How does a binder grip a helical surface crowded with positive charge? On this metal-sensitive transcriptional regulator from the Patescibacteria group, arginines and a lysine surround a small hydrophobic patch of isoleucine and alanine. A partner has to accommodate both kinds of chemistry at close quarters.

Here is the target: MHKLQKKEVLRRLSIISGHLKRVTKMVEDDQYCIDTLNQSLAVQRALQKVDSLILDNHLHSCVSDALKGQGKKSDQAISELLSLYERSAR

And here is our starting binder, a nanobody: EVQLQESGGGLVQAGGSLRLSCAASGRTLSTVPFGWFRQAPGKEREFVAEINADGDSTYYADSVKGRFTISRDNAKNTVYLQMNSLKPEDTAVYYCAAINLETLDYDYWGQGTQVTVSS

The two are predicted to dock like this:
């Protein structure tokens, strides 16, 4: 992962971790369940944004490898991505 | 919606101090991270400081580290920027901003407060 993108991913994960602590506190305090669920869904959406950032970086690496004539390396990375998607769809 | 209002700007001599405040309305500050940004005439807006929702993690631009302190008082729905050892280079409009927890971007902004540091 590119150094600048790694730093941004880590910053976003830190924010999500704090938000999840807040959801935990909402449950401990017996707050209204719909409000708690809305915050839990927000945590999930934020995680999906981070997954997209990681995936975007991986896809750019695959394209870069193809342009450098490293087709086998690019093909391996694409195969790994397809395997990951199949597991997540289960 | 989050509405943000900065205050505390003004004219100060080099070496002096100012404390900026950012009052939020529309929801509690305890649920979102906040940041301060600044924009000098003819320059792009730049990051100054960020504080997480709980107040236990902070980040600073290198140009202000050791001189500026971001803090928050969640009971008062207010975020602060304590600016010490001010320099003429700190002259700018200062903006308070809040992170949208779904996008993780600074989507909410105040209108800014002018800070002018004279030599």

We number each chain sequentially, without an antibody numbering scheme. Both the structures and the verdicts on whether binding rises, falls or holds come from computation, not measurement.

At the outset, the binder's P33 in CDR1 rests on target I15, and E50 in CDR2 forms a salt bridge with target R11. CDR3 supplies the rest: L101 lies against target H19, E102 pairs with R45, T103 and D105 engage R12, and L104 packs among R12, I16 and A46. We compare each mutant with the working design, the best so far.

## Mutant 1

If we make V32A/T103Q, the binder is predicted to bind less strongly. V32 in CDR1 has no steady partner, while T103 has a backbone hydrogen bond to target R12. The mutant cannot be placed reliably. Glutamine could in principle keep a backbone bond, so the contacts leave the loss unexplained.

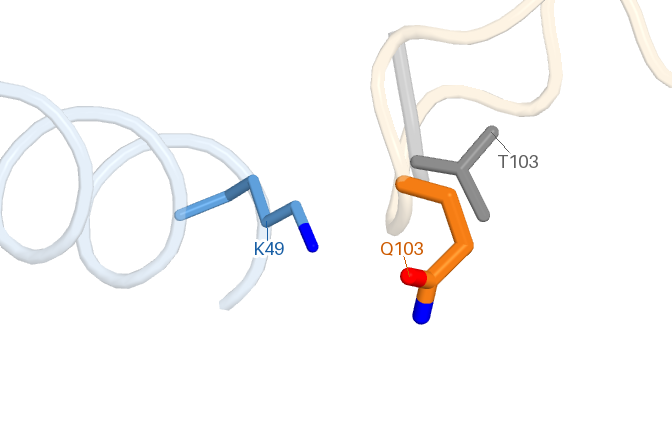
T103Q near target K49, with the old side chain gray, the new one orange and target residues blue, as in all the close-ups. The close-ups each come from a single predicted structure, whose polar contacts are dashed; a bond that most other predictions lack is treated as absent in the text.

## Mutant 2

The S30Q/I99L/D105R variant loses predicted affinity. Binder S30 only grazes target R22, and I99 grazes R11 and I15, but D105 forms a salt bridge with R12. No dependable pose emerges. Putting arginine opposite arginine is the natural suspect, though the changes come together.

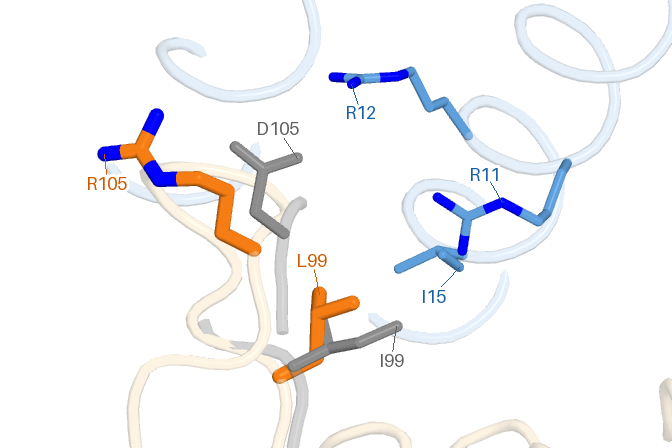
I99L and D105R with target R11, R12 and I15.

## Mutant 3

With S30L/D54F/Y59R in place, the binder is expected to hold the target more loosely. S30 is marginal, and neither D54 nor Y59 in CDR2 makes a steady contact. The mutant's placement is uncertain, and the old contacts do not tell us why. We still have the starting design.

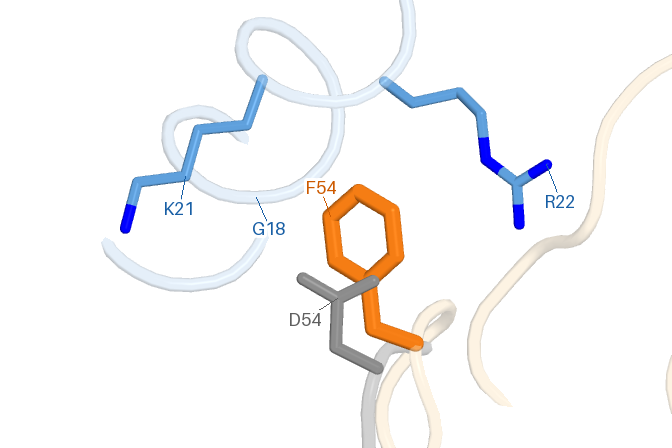
D54F with target G18, K21 and R22.

## Mutant 4

For T31E/P33W, the computed verdict on binding is favorable. Both changes are in CDR1. Where T31 merely brushed target R22, glutamate forms a salt bridge with it and packs against H19 as well. Where proline covered I15, the broad tryptophan ring spreads over R11, S14 and I15. Binder I99 and L104 now pack on I15 too.

Charge pairing and better burial of that isoleucine plausibly both help, though we cannot divide the credit. This becomes the working design.

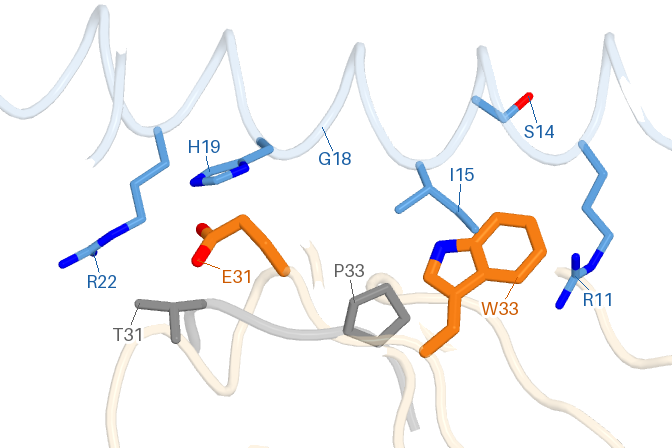
P33W and T31E with target R11, S14, I15, G18, H19 and R22.

## Mutant 5

Now L104Y, which sharply weakens predicted affinity. This CDR3 leucine nestles among target R12, I15, I16 and A46, and with tyrosine there is no convincing pose. As the only change, it carries the blame. Probably a large, rigid ring with a polar tip fits this hydrophobic spot poorly.

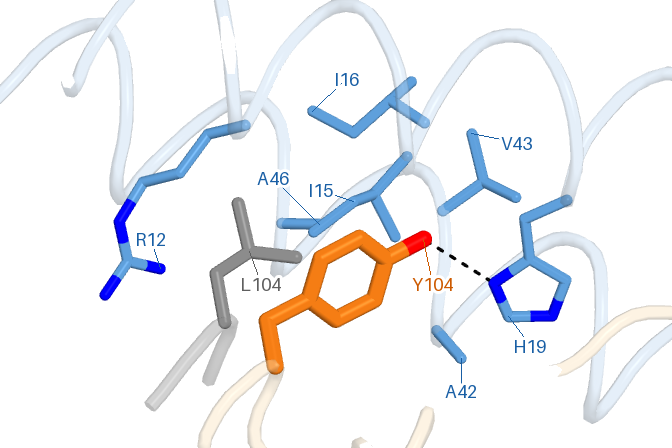
L104Y with target R12, I15, I16, H19, A42, V43 and A46.

## Mutant 6

If we introduce R27K/L101Q/L104D, binding is predicted to be far weaker. R27 in CDR1 hardly reaches target D35 and Q39, but the leucines pack against H19 and the hydrophobic patch. The new arrangement is unresolved. Making both polar, and especially bringing a carboxylate up to the isoleucines, is likely costly.

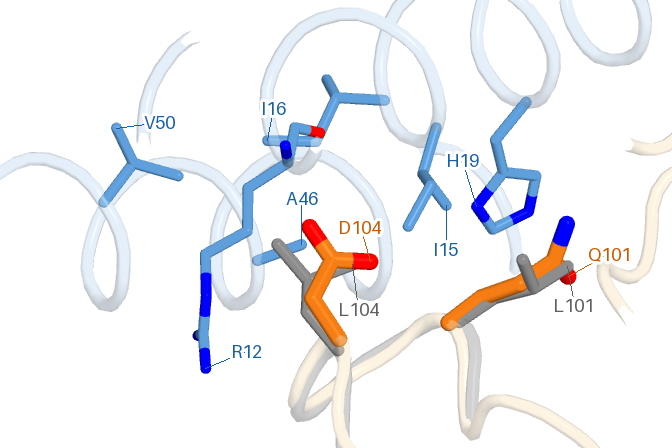
L104D and L101Q, laid onto the earlier design's pose, with target R12, I15, I16, H19, A46 and V50.

## Mutant 7

The T28W/E31D/E102G variant suffers a large loss of predicted affinity and has no trustworthy pose. T28 is peripheral, whereas E31 pairs with target R22. E102 pairs with R45, packs on A42 and shares a backbone hydrogen bond with A46. Aspartate shortens one acid and glycine removes the other, perhaps loosening CDR3 as well. Any of the changes could contribute.

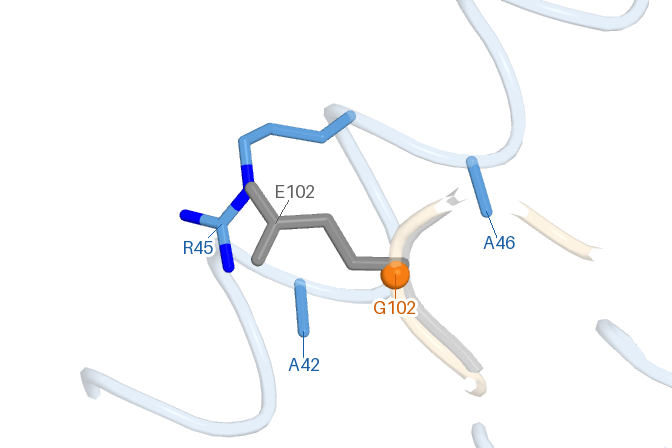
E102G with target A42, R45 and A46.

## Mutant 8

Once L101F/E102D/L104T goes in, the modelled binding is much looser. These CDR3 residues normally meet target H19, R45 and the hydrophobic patch, respectively, and we cannot locate their replacements with confidence. Aspartate keeps the charge with less reach, threonine offers less nonpolar surface, and phenylalanine needs more room. Together they may spoil the loop's fit.

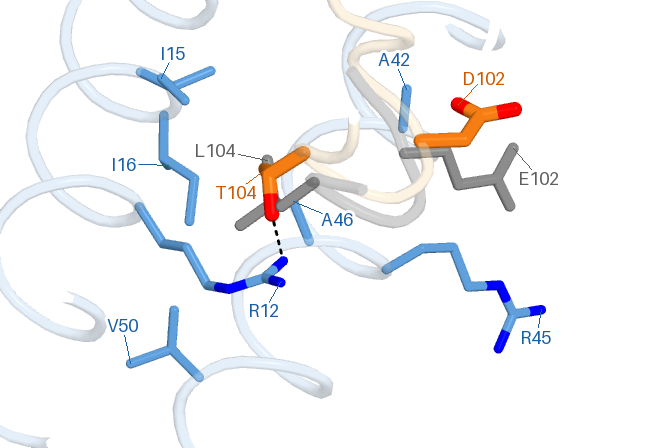
L104T and E102D with target R12, I15, I16, A42, R45, A46 and V50.

## Mutant 9

Looking at T28M, the prediction for binding is favorable. Threonine at this CDR1 position only skims target H19 and Q39, while methionine packs against R22 and Q39. Its long, flexible side chain presumably reaches the nonpolar stems of those polar residues. Binder E31 gives up its packing on H19, apparently an affordable price. We carry M28 into the working design.

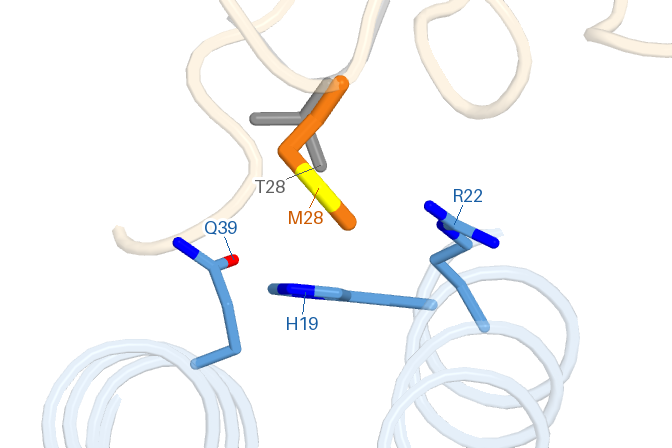
T28M with target H19, R22 and Q39.

## Mutant 10

Next, Y59K/L101P/L104K greatly weakens computed affinity. Y59 just touches target K7, while the leucines still cover H19 and the hydrophobic patch. The pose becomes unreliable. Proline may distort CDR3, and lysine would bring positive charge into a nonpolar spot beside target R12.

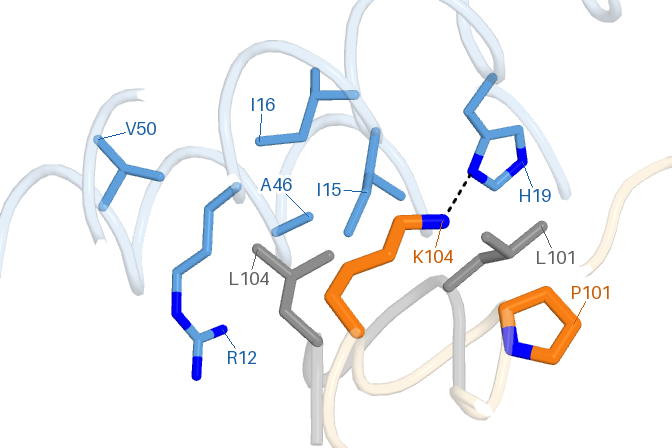
L104K and L101P with target R12, I15, I16, H19, A46 and V50.

## Mutant 11

If we try T103W/L104Y, we expect much weaker binding. T103 by now only brushes target R12 and K49, and L104 remains in its patch. No clear placement survives. Tyrosine at 104 was already very damaging alone, so we learn little about tryptophan except that it offers no rescue.

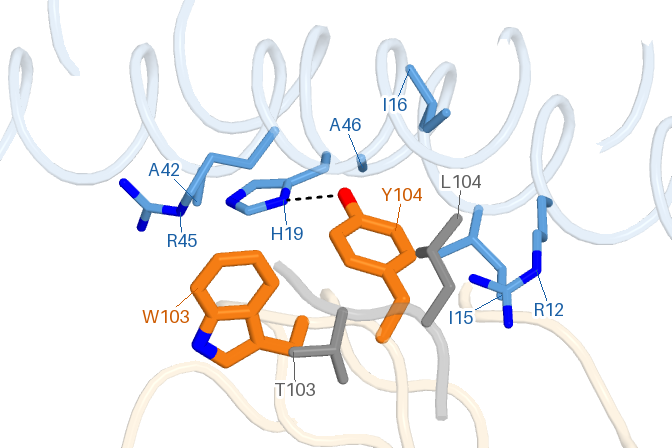
L104Y and T103W with target R12, I15, I16, H19, A42, R45 and A46.

## Mutant 12

The R27F/L101A/Y106W variant drops steeply in predicted affinity. R27 and the CDR3 residue Y106 sit at the margins, the latter near target R11. Alanine at 101 would remove most of the side chain that covers H19. That is a reasonable explanation, but without a firm pose or separate changes it stays an inference.

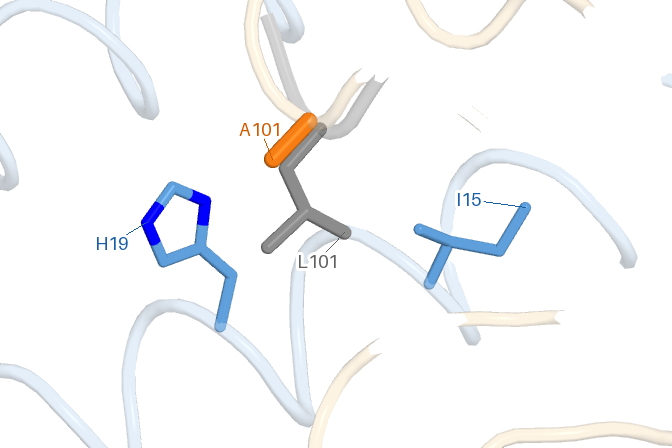
L101A, laid onto the earlier design's pose, with target I15 and H19.

## Mutant 13

With W33S/L101Y, the binder is modelled as holding on far more loosely, in no well-defined position. Serine is too small to replace tryptophan across target R11, S14 and I15, and tyrosine puts a bulkier group beside H19. Either could matter.

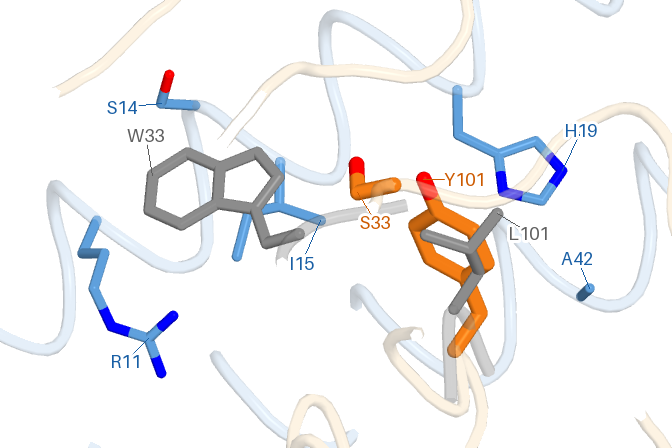
L101Y and W33S with target R11, S14, I15, H19 and A42.

## Mutant 14

For D105S, the computed verdict is strongly unfavorable. The aspartate forms a salt bridge with target R12, and the serine version finds no credible pose. Here the change stands alone. Since both neutral serine and, earlier in combination, positive arginine fare badly, the negative charge is probably what counts.

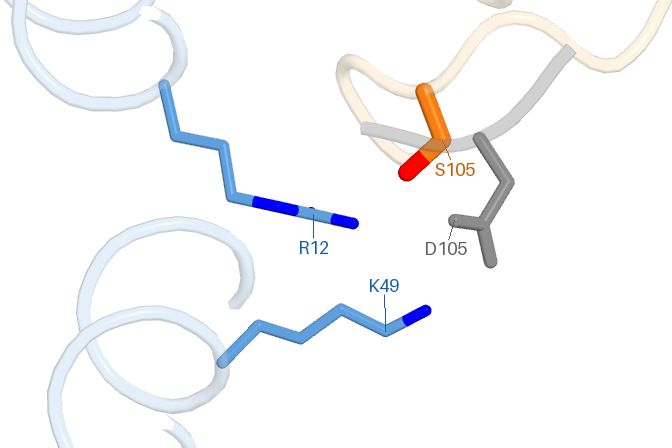
D105S with target R12 and K49.

## Mutant 15

Consider E50D/Y59E/L104M: predicted affinity falls a long way, and the pose is left in doubt. Aspartate may fall short of target R11, which E50 reaches. Methionine keeps position 104 hydrophobic but lacks leucine's branched shape. Even an added acid at 59, near target K7, does not save the combination.

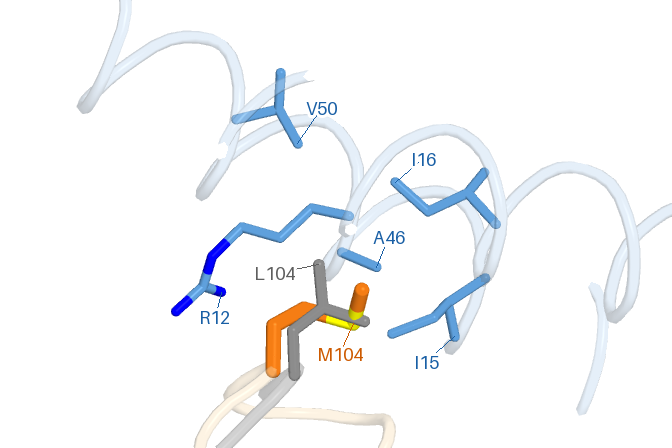
L104M with target R12, I15, I16, A46 and V50.

## Mutant 16

If we make T103Q alone, the binder is predicted to bind much less strongly. Threonine has only glancing contact with target R12 and K49. Glutamine gains a hydrogen bond to K49, but binder I99 loses its packing on I15. Perhaps the loop shifts, trading hydrophobic burial for a polar bond that water could also supply. This change may also account for our first mutant's result.

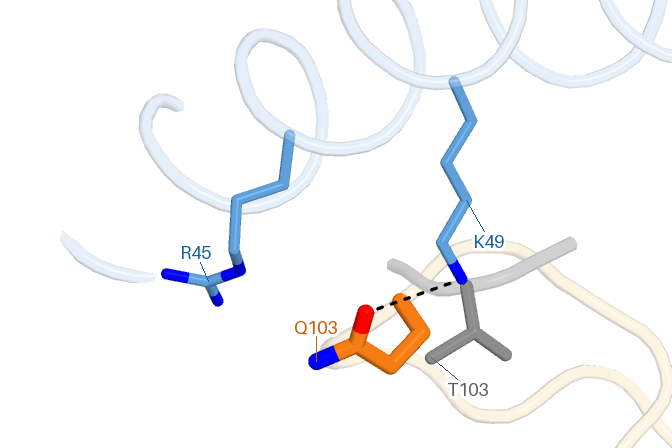
T103Q with target R45 and K49.

## Mutant 17

The V32A/D54N/Y59R variant gains predicted affinity. Positions 32 and 54 have no steady target contact before or after. Y59 only grazed target K7, whereas R59 packs against R11, despite bringing like charges close. Arginines can stack, and binder E50, also paired with R11, may soften the repulsion.

Still, the contacts do not settle the cause, and V32A and Y59R each appeared earlier in a mutant that fared worse. All three changes join the working design.

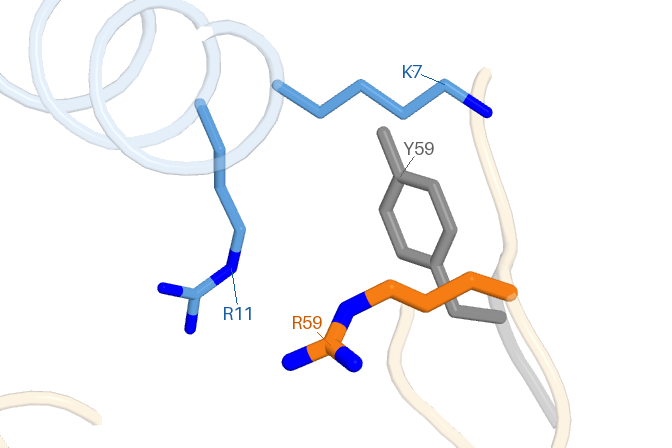
Y59R with target K7 and R11.

## What this target wants

That last mutant is our best overall, differing from the start by T28M/T31E/V32A/P33W/D54N/Y59R. Its predicted binding is far better than the starting design's, and its modelled interface is moderately confident.

The final sequence is: EVQLQESGGGLVQAGGSLRLSCAASGRMLSEAWFGWFRQAPGKEREFVAEINANGDSTRYADSVKGRFTISRDNAKNTVYLQMNSLKPEDTAVYYCAAINLETLDYDYWGQGTQVTVSS

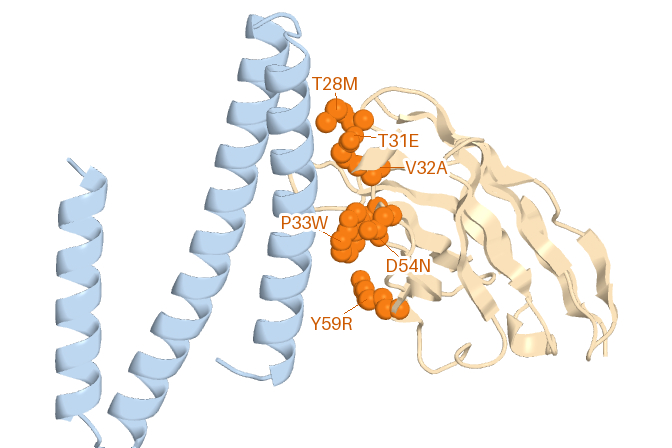
The whole final complex, with the target pale blue, the binder pale orange and side chains that differ from the start as orange spheres.

The predictions favor a hydrophobic center built around target I15, covered by binder W33, I99 and L104, with L101 against H19. Keep leucine at 104 and, more tentatively, at 101, which was never changed alone. At the edge, they favor the long, nonpolar M28 against target R22 and Q39.

Around that center, they favor acids with enough reach: binder E50 for target R11, E102 for R45, and E31 beside R22, although E31 ends with packing rather than a salt bridge. Keep D105 too. Its bridge to R12 is not evident in the final model, but serine there was very costly. The small T103, finally resting on target K49, is preferred to glutamine.

Finally, the predictions argue against putting rings or charges at 104, and against removing or shortening the interface acids. Every gain here comes from CDR1 or CDR2, so they favor building outward from those loops while leaving CDR3 intact.